The starting design was a 125-residue nanobody modelled against large ribosomal subunit protein bL9 from the Patescibacteria group, possibly a single domain of that protein.

Target sequence: MKVIMLADVKKVGQRGTLITVADGYAQNVLIPKKLALPATAENVRSFEKRNQSAKDKVAMDATLAKKALAEIDGKVIEIQAKANEKGTLFESIHAKQVAQAILKQFKMSVPEDSILIVDGPIKKLGSHRVEVKIQSAFAELTVSLTGVN

Starting design: QVQLVESGGGSVQAGGSLRLSCAASGKTFNIANVGWFRQAPGKEREGVAALNTVTETTYYADSVKGRFTVSLDNAKNTVYLQMNSLKPEDTALYYCAATNNLLIRPLPPSSYAYWGQGTQVTVSA

The predicted pose of the binder on its target:
Amino acid sequence: MKVIMLADVKKVGQRGTLITVADGYAQNVLIPKKLALPATAENVRSFEKRNQSAKDKVAMDATLAKKALAEIDGKVIEIQAKANEKGTLFESIHAKQVAQAILKQFKMSVPEDSILIVDGPIKKLGSHRVEVKIQSAFAELTVSLTGVN
Amino acid sequence: QVQLVESGGGSVQAGGSLRLSCAASGKTFNIANVGWFRQAPGKEREGVAALNTVTETTYYADSVKGRFTVSLDNAKNTVYLQMNSLKPEDTALYYCAATNNLLIRPLPPSSYAYWGQGTQVTVSA
């Protein structure tokens, strides 16, 4: 029988998807445990209505991430930091500082956890590679660190 | 697990009509939404029409409303796109796409997981 998944069930289906399973499994396991509903037109309409914000978020997040990251891919971010005479920073640059620089220079808010500093924390002046990944969207940036008094 | 094959493309003069077919095979019981998409050379793929297979609710891009009609034949596991009053700007490669996800917006291409190979529609002036 065809059912709407109400929760993620490993090797069966993800929440919000339509699947076909054996009738006995649906009737004796999934439905009694409230893990699925019969996929009637009424149940589908009700499920979609209750979850309208989730529908909008999925499409919106993917579109926004792709557009946003395409605008910064291949760009250089300039950061000024205090360093000693050997070019070693007094404090390492982490994803937080990179996110702040992206916001300041490109007017774009990216989550800290979307930022990977490829070679670990930045401890020296010069050029450093940074990757930003939001869902399936990706950008590669260069952080250019220059000294300041 | 789901295979989609488009057919019915071809060449037609402006003002003419074509009917595209999307035949679904494999585990078609998992399909919740079907969409028609098109891509002209040098342009991004865009949603044209979509249908929920359970509720039979239909959705259309503004550019095709009143000219195109999407429909479902459950017995044949086939979705149709009837295209009337065709214009040269309708020239594109047309794709059928499907998803088992109910929690999607129907027209964005990012909502769809399974894609056909496409069928060419050419409308001459």

Nothing described here was made or tested, and all structures and binding effects are computed. Residues are numbered sequentially along each chain, without an antibody numbering scheme.

The nanobody lay across a strand of the target and the helical surface beside it. In CDR1, Phe29 and Ala32 rested on target Thr20 and Leu18, respectively, and Asn30 hydrogen-bonded to the backbone of target Thr20. In CDR2, Asn52 hydrogen-bonded to target Glu48, while Val54 and Thr55 covered target Ala41 and Val44. In CDR3, Asn100 and Leu102 paired their backbones with target Leu18 and Gly16, and Leu103 and Arg105 reached along the helix.

## Variant 1: Leu102Phe + Pro108Asn

Both swaps lay in CDR3, where Leu102 sat against target Ile4 and Val44 and Pro108 only grazed target Ala59. The variant was a better predicted binder than the start, and both swaps were kept. Phe102 retained the leucine's contacts and added target Leu18, while Asn108 made no lasting contact. Asn30 also picked up target Ile19. The ring probably filled the hydrophobic patch between strand and helix more fully, though the swaps were not separated.

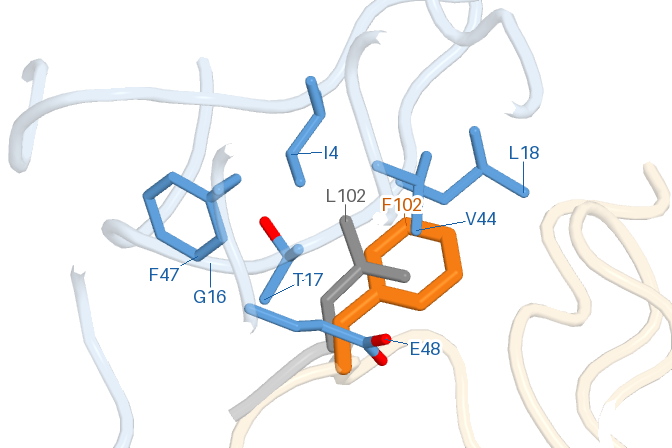
Leu102Phe beside target Ile4, Leu18 and Val44, with the old side chain in gray, the new one in orange and target residues in blue. Each close-up shows one of several predicted models, with close polar atoms joined by dashes; the text counts only contacts that most of the models share.

## Variant 2: Phe29Met + Phe102Ser

Phe29 now made a backbone hydrogen bond to target Lys2, and Phe102 covered the hydrophobic patch. Replacing them brought a large predicted loss, and neither swap was kept. The model could not place the nanobody reliably. A small, polar serine would leave the patch uncovered, a plausible cause, although the methionine may have contributed.

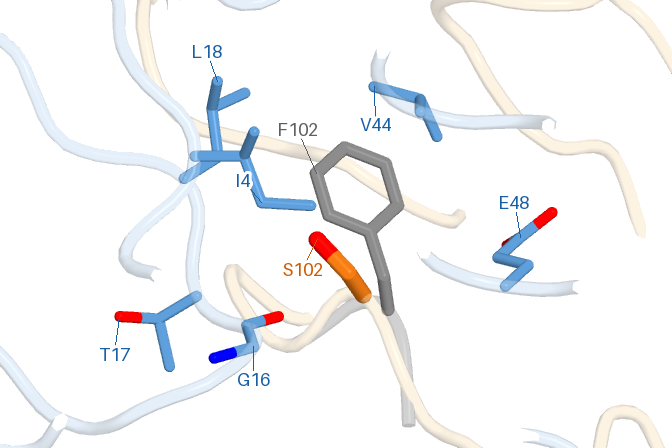
Phe102Ser, laid onto the earlier design's pose, near target Ile4, Leu18 and Val44.

## Variant 3: Asn100Asp + Asn108Met

Asn100 lay against target Thr17 and paired its backbone with target Leu18, whereas Asn108 had no stable partner. This variant ranked far worse than the best design so far. Asp100 kept the same contacts and Met108 made none, so the contacts do not explain the drop. Placing a charge against the strand may have been costly.

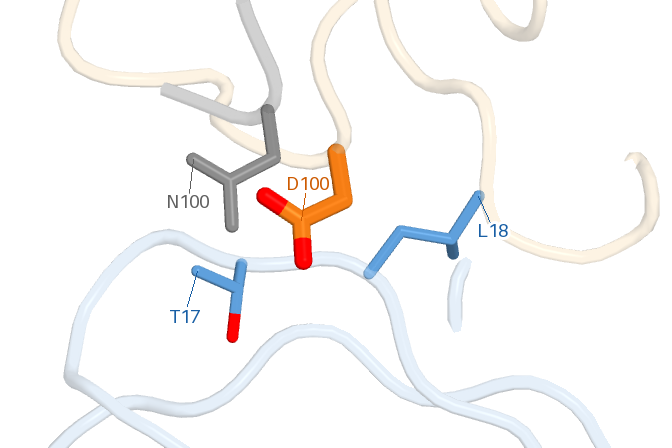
Asn100Asp beside target Thr17 and Leu18.

## Variant 4: Asn33Tyr + Val54Ile

Asn33 in CDR1 had no regular contact with the target, and Val54 in CDR2 touched target Val44. The pair gave a predicted gain and was carried forward. Tyr33 lay against target Glu48 and hydrogen-bonded to it, and Phe102 now touched that glutamate too. Ile54 extended to target Leu18, which Ala32 released. The tyrosine's reach and the isoleucine's extra nonpolar surface could each have helped.

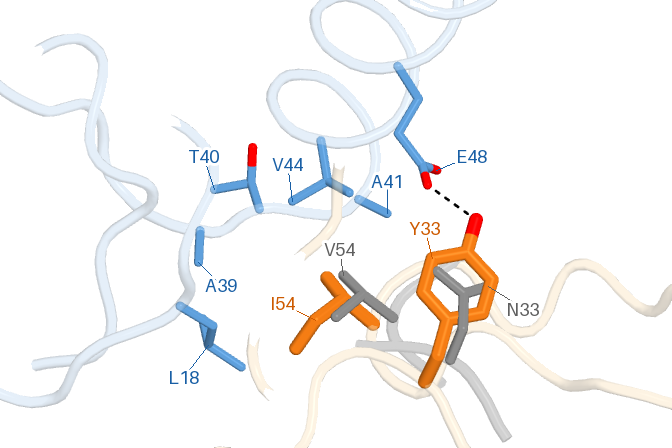
Val54Ile and Asn33Tyr with target Leu18, Val44 and Glu48.

## Variant 5: Ile31Leu + Phe102Tyr

Ile31 in CDR1 merely brushed target Leu18, while Phe102 contacted target Ile4, Leu18, Val44 and Glu48. The result was far inferior by the score and was discarded. Leu31 remained marginal. Tyr102 lost target Ile4 and Glu48 and met target Phe47, and binder Tyr59 gained a hydrogen bond to target Glu48. The added hydroxyl may have suited the nonpolar patch poorly and displaced the ring.

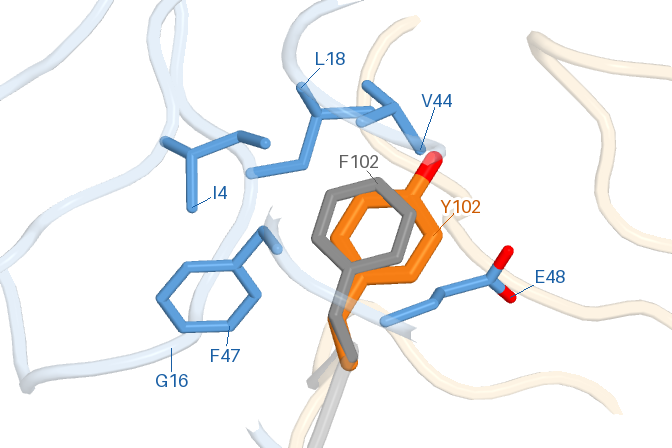
Phe102Tyr among target Ile4, Leu18, Val44, Phe47 and Glu48.

## Variant 6: Ile54Tyr + Ile104Val

Ile54 rested on target Leu18 and Val44, and Ile104 in CDR3 scarcely reached target Lys55. The ranking was essentially unchanged, so both isoleucines stayed. Tyr54 spread onto target Ala39 and Thr40, and Val104 remained peripheral. Among other shifts, Tyr33 stopped pressing on target Glu48 and binder Thr55 left target Ala41. Position 54 evidently had room for a ring, but the gains and losses may have cancelled.

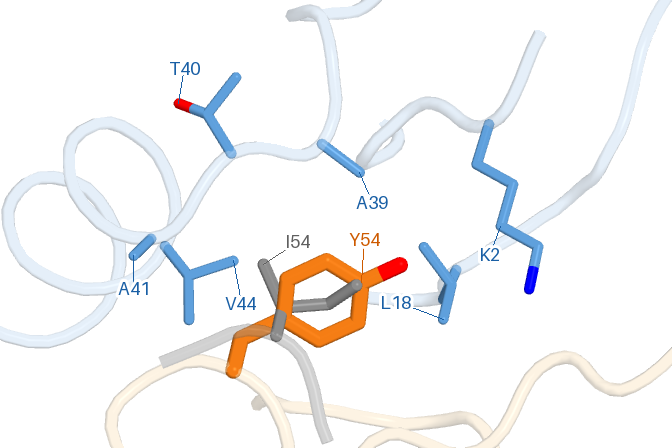
Ile54Tyr with target Leu18, Ala39, Thr40 and Val44.

## Variant 7: Asn52Lys + Ile54Trp

These CDR2 swaps replaced the asparagine bonded to target Glu48 and the isoleucine lying on target Leu18 and Val44. The variant was a much poorer predicted binder and was set aside. No dependable binding arrangement emerged. Lysine can pair with glutamate in principle, but it may have been too long here, or the tryptophan too bulky.

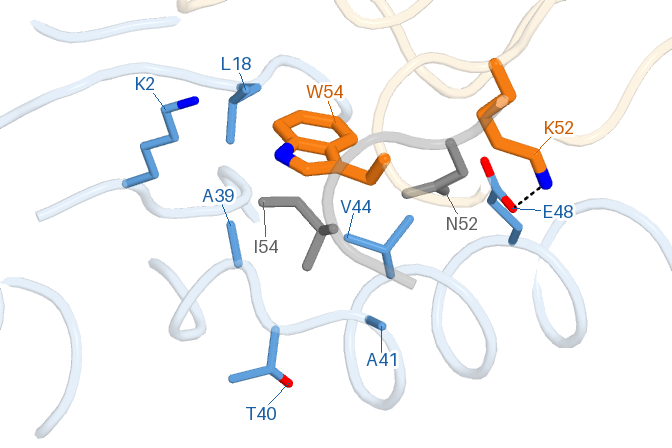
Ile54Trp and Asn52Lys near target Leu18, Val44 and Glu48.

## Variant 8: Phe29Leu + Val34Phe

In the best design so far, neither of these CDR1 residues held a persistent contact with the target. The variant ranked better, and both swaps were adopted. Leu29 made a backbone hydrogen bond to target Lys2, and Phe34 stayed off the interface. Tyr33 lost its packing on target Glu48 but kept the hydrogen bond, and Ile54 left target Leu18. These contacts hardly account for the gain, which may reflect a change in how CDR1 was supported.

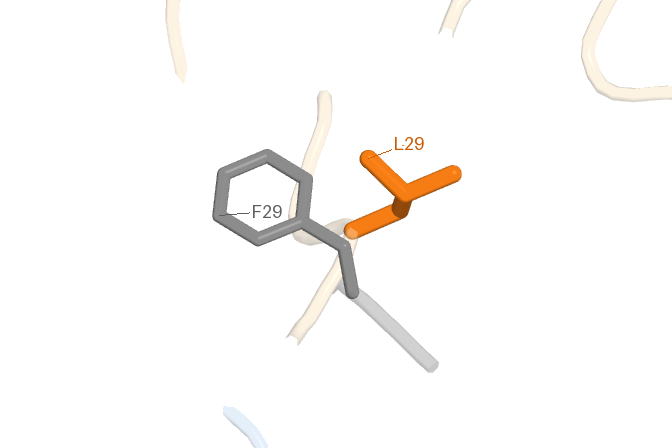
Phe29Leu, with no target residue close enough to be drawn.

## Variant 9: Asn30Ser + Ile54Leu

Asn30 touched target Leu18 and Ile19 and hydrogen-bonded to target Thr20, while Ile54 sat on target Val44. A predicted loss followed, and the swaps were dropped. Ser30 kept the hydrogen bond but no longer reached target Ile19, and Leu54 added target Ala39. The shorter serine may have covered the strand less well, though the leucine's different branching could also have mattered.

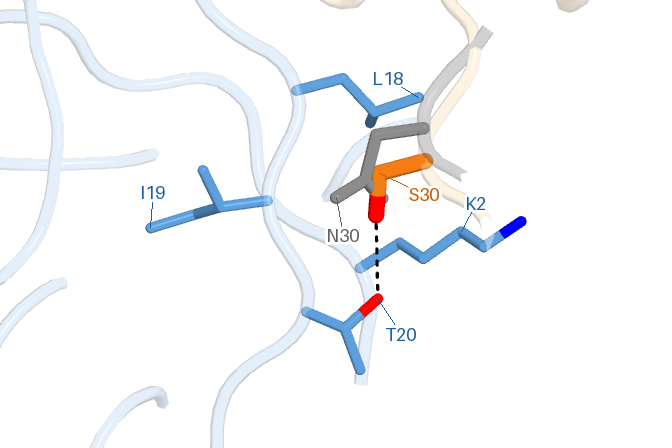
Asn30Ser beside target Lys2, Leu18, Ile19 and Thr20.

## Variant 10: Tyr33Phe + Phe102Trp

Tyr33 hydrogen-bonded to target Glu48, which Phe102 also touched from the hydrophobic patch. This combination was inferior by the score and went no further. Lacking the hydroxyl, Phe33 only skimmed the glutamate. Trp102 kept the patch but traded target Glu48 for target Thr17. Both swaps thus loosened the hold on the glutamate, a likely source of the loss.

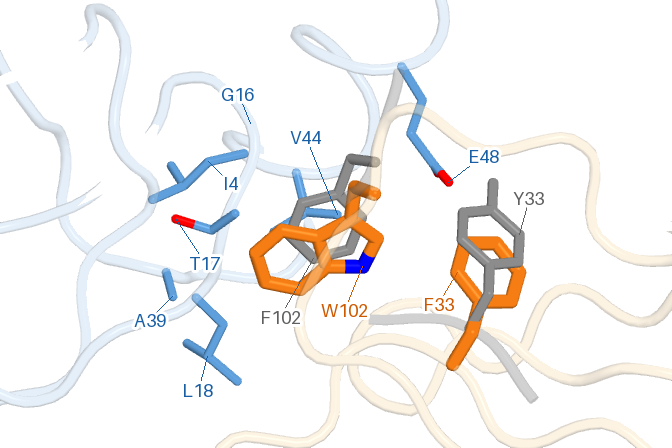
Phe102Trp and Tyr33Phe with target Ile4, Thr17, Leu18, Val44 and Glu48.

## Variant 11: Ile54Val + Phe102Leu

Ile54 and Phe102, which both touched target Val44, were returned to their starting identities. The reversion ranked worse and was not retained. Val54 added target Ala41, Leu102 kept the ring's partners and added target Phe47, and further contacts formed along the target strand. More contacts therefore did not mean better predicted binding. The smaller side chains may have filled the space less snugly.

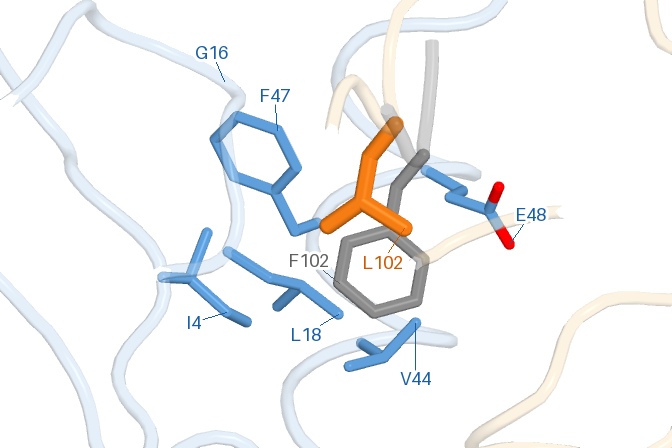
Phe102Leu among target Ile4, Leu18, Val44, Phe47 and Glu48.

## Variant 12: Asn52Ile + Phe102Asp

Asn52 supplied a hydrogen bond to target Glu48, and Phe102 occupied the neighbouring patch. The predicted loss was large, leaving the best design so far in place. The model found no convincing complex. Isoleucine has no side-chain donor for the glutamate, and aspartate would put a negative charge among hydrophobic residues and near that same acid. Either could have been enough.

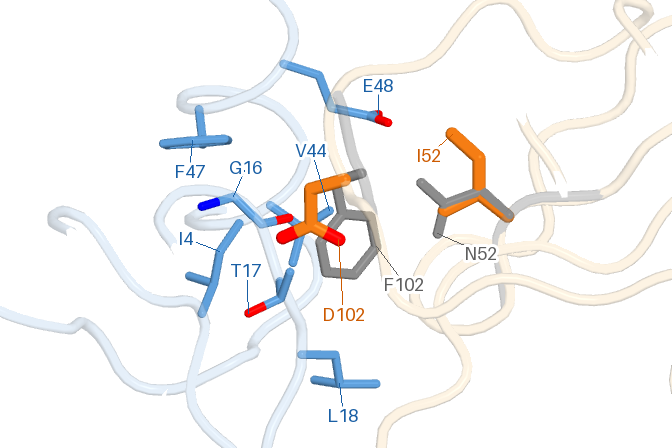
Phe102Asp and Asn52Ile, laid onto the earlier design's pose, near target Ile4, Leu18, Val44 and Glu48.

## Variant 13: Tyr33Thr + Phe102Leu

The residues replaced were the tyrosine bonded to target Glu48 and the phenylalanine covering target Ile4, Leu18 and Val44. This was a poorer predicted binder, so both rings stayed. Thr33 made no sustained contact, and Leu102 lost target Leu18 and Glu48 while gaining target Phe47. Ala32 and Ile54 took up target Leu18 instead. Threonine has a hydroxyl but was probably too short to deliver it to the glutamate.

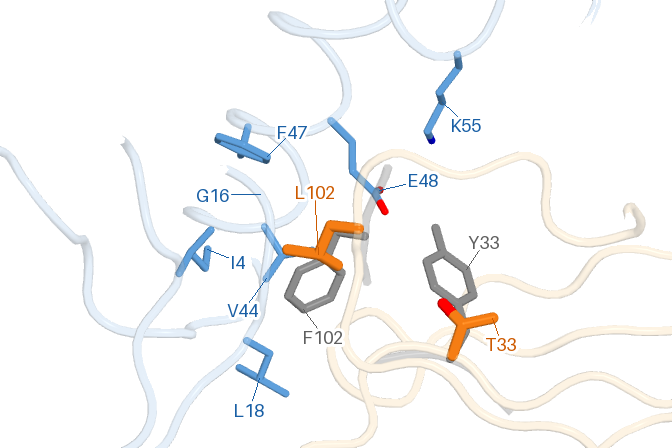
Phe102Leu and Tyr33Thr with target Ile4, Leu18, Val44, Phe47 and Glu48.

## Variant 14: Thr28Gln + Leu103Met

Thr28 in CDR1 lightly touched target Thr20, and Leu103 in CDR3 lay against target Gly16, Phe47 and Asn51. The variant ranked about level with the best design so far and did not replace it. Gln28 stayed at the margin, while Met103 kept the leucine's partners and added target Arg15. A flexible nonpolar chain of similar size apparently did the same job.

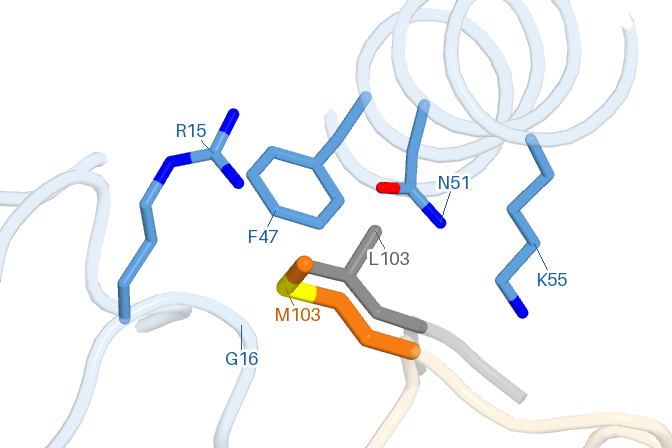
Leu103Met with target Arg15, Gly16, Phe47 and Asn51.

## Variant 15: Asn101Ser + Arg105His

In CDR3, Asn101 rested on target Thr17 and Arg105 just reached target Ala59. There was no clear predicted gain or loss, and the swaps were not taken up. Ser101 only grazed target Gly16 and Thr17, His105 settled on target Ala59, and Ile104 lost a backbone hydrogen bond to target Lys55. These contacts may have been minor, or their changes may have offset one another.

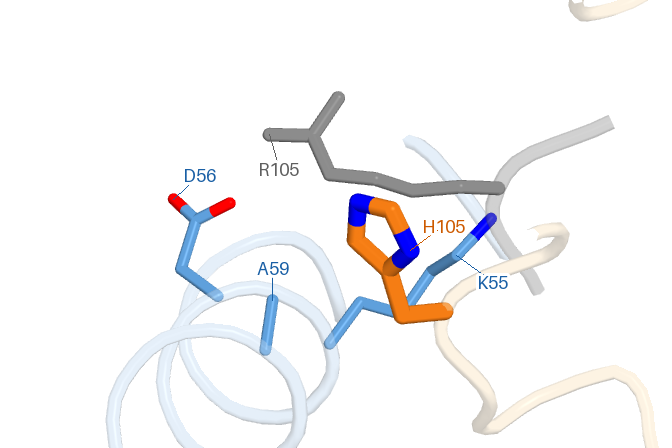
Arg105His near target Lys55, Asp56 and Ala59.

## Variant 16: Ile54Tyr + Phe102Tyr

Tyrosines replaced Ile54, on target Val44, and Phe102, in the hydrophobic patch. The variant ranked far worse and was abandoned. Its placement on the target was uncertain. Because Tyr54 had been tolerated in variant 6 and Tyr102 had accompanied a large loss in variant 5, the hydroxyl at 102 was the likelier cause, although the rings may also have crowded each other.

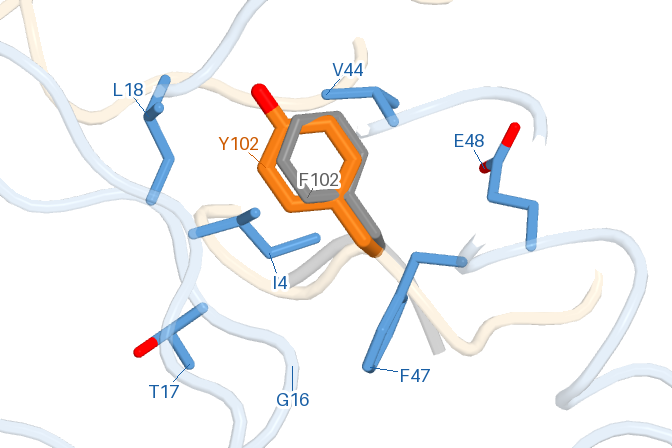
Phe102Tyr, laid onto the earlier design's pose, near target Ile4, Leu18, Val44 and Phe47.

## Variant 17: Ile54Ser + Asn100Phe

Ile54 covered target Val44, and Asn100 lay on target Thr17 with its backbone bonded to target Leu18. The variant proved far inferior by the score, and neither swap was kept. No trustworthy pose was obtained. Serine would remove nonpolar cover from the helix, and a bulky ring at 100 might obstruct the backbone pairing, but their shares could not be separated.

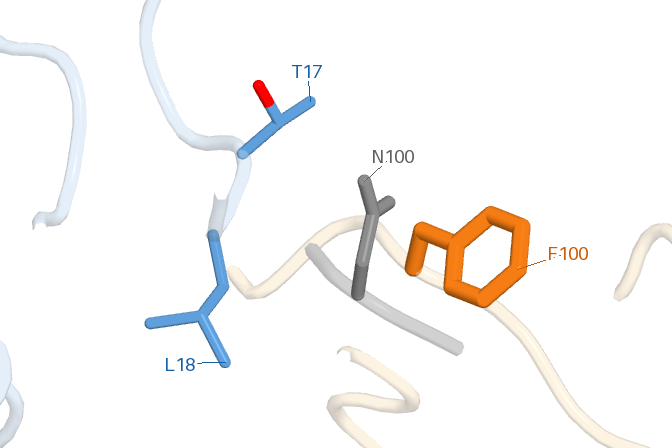
Asn100Phe beside target Thr17 and Leu18.

## The final design and the target's preferences

The best design overall was variant 8, carrying Phe29Leu + Asn33Tyr + Val34Phe + Val54Ile + Leu102Phe + Pro108Asn. It ranked far better than the start, with a confidently predicted interface.

Final design: QVQLVESGGGSVQAGGSLRLSCAASGKTLNIAYFGWFRQAPGKEREGVAALNTITETTYYADSVKGRFTVSLDNAKNTVYLQMNSLKPEDTALYYCAATNNFLIRPLNPSSYAYWGQGTQVTVSA

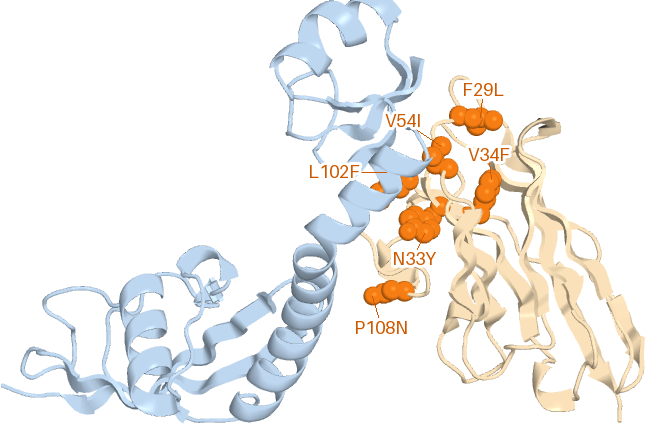
The final complex, with the target in pale blue, the binder in pale orange and side chains that differ from the start as orange spheres.

Since every variant carried two swaps, the preferences at single positions remain inferences. The predictions favored a binder that paired the backbones of positions 100 and 102 with the target strand and set phenylalanine at 102 against target Ile4, Leu18 and Val44. They favored neutral hydrogen-bond donors of suitable reach, Tyr33 and Asn52, at target Glu48, and asparagines at 30 and 100 along the strand. Position 54 suited isoleucine on target Val44, with tyrosine tolerated in one setting, and binder Thr55 covered the helix alongside it. Position 103 accepted leucine or methionine against target Phe47. Leu29 and Phe34 were favored together for unclear reasons, while swaps at 28, 101, 104 and 105 left the ranking little changed.

The predictions argued most strongly against serine, aspartate or tyrosine at 102, and more mildly against leucine or tryptophan there. They also disfavored designs that removed the hydrogen bonds to target Glu48, put serine or tryptophan at 54, or placed a charge or a bulky ring at 100.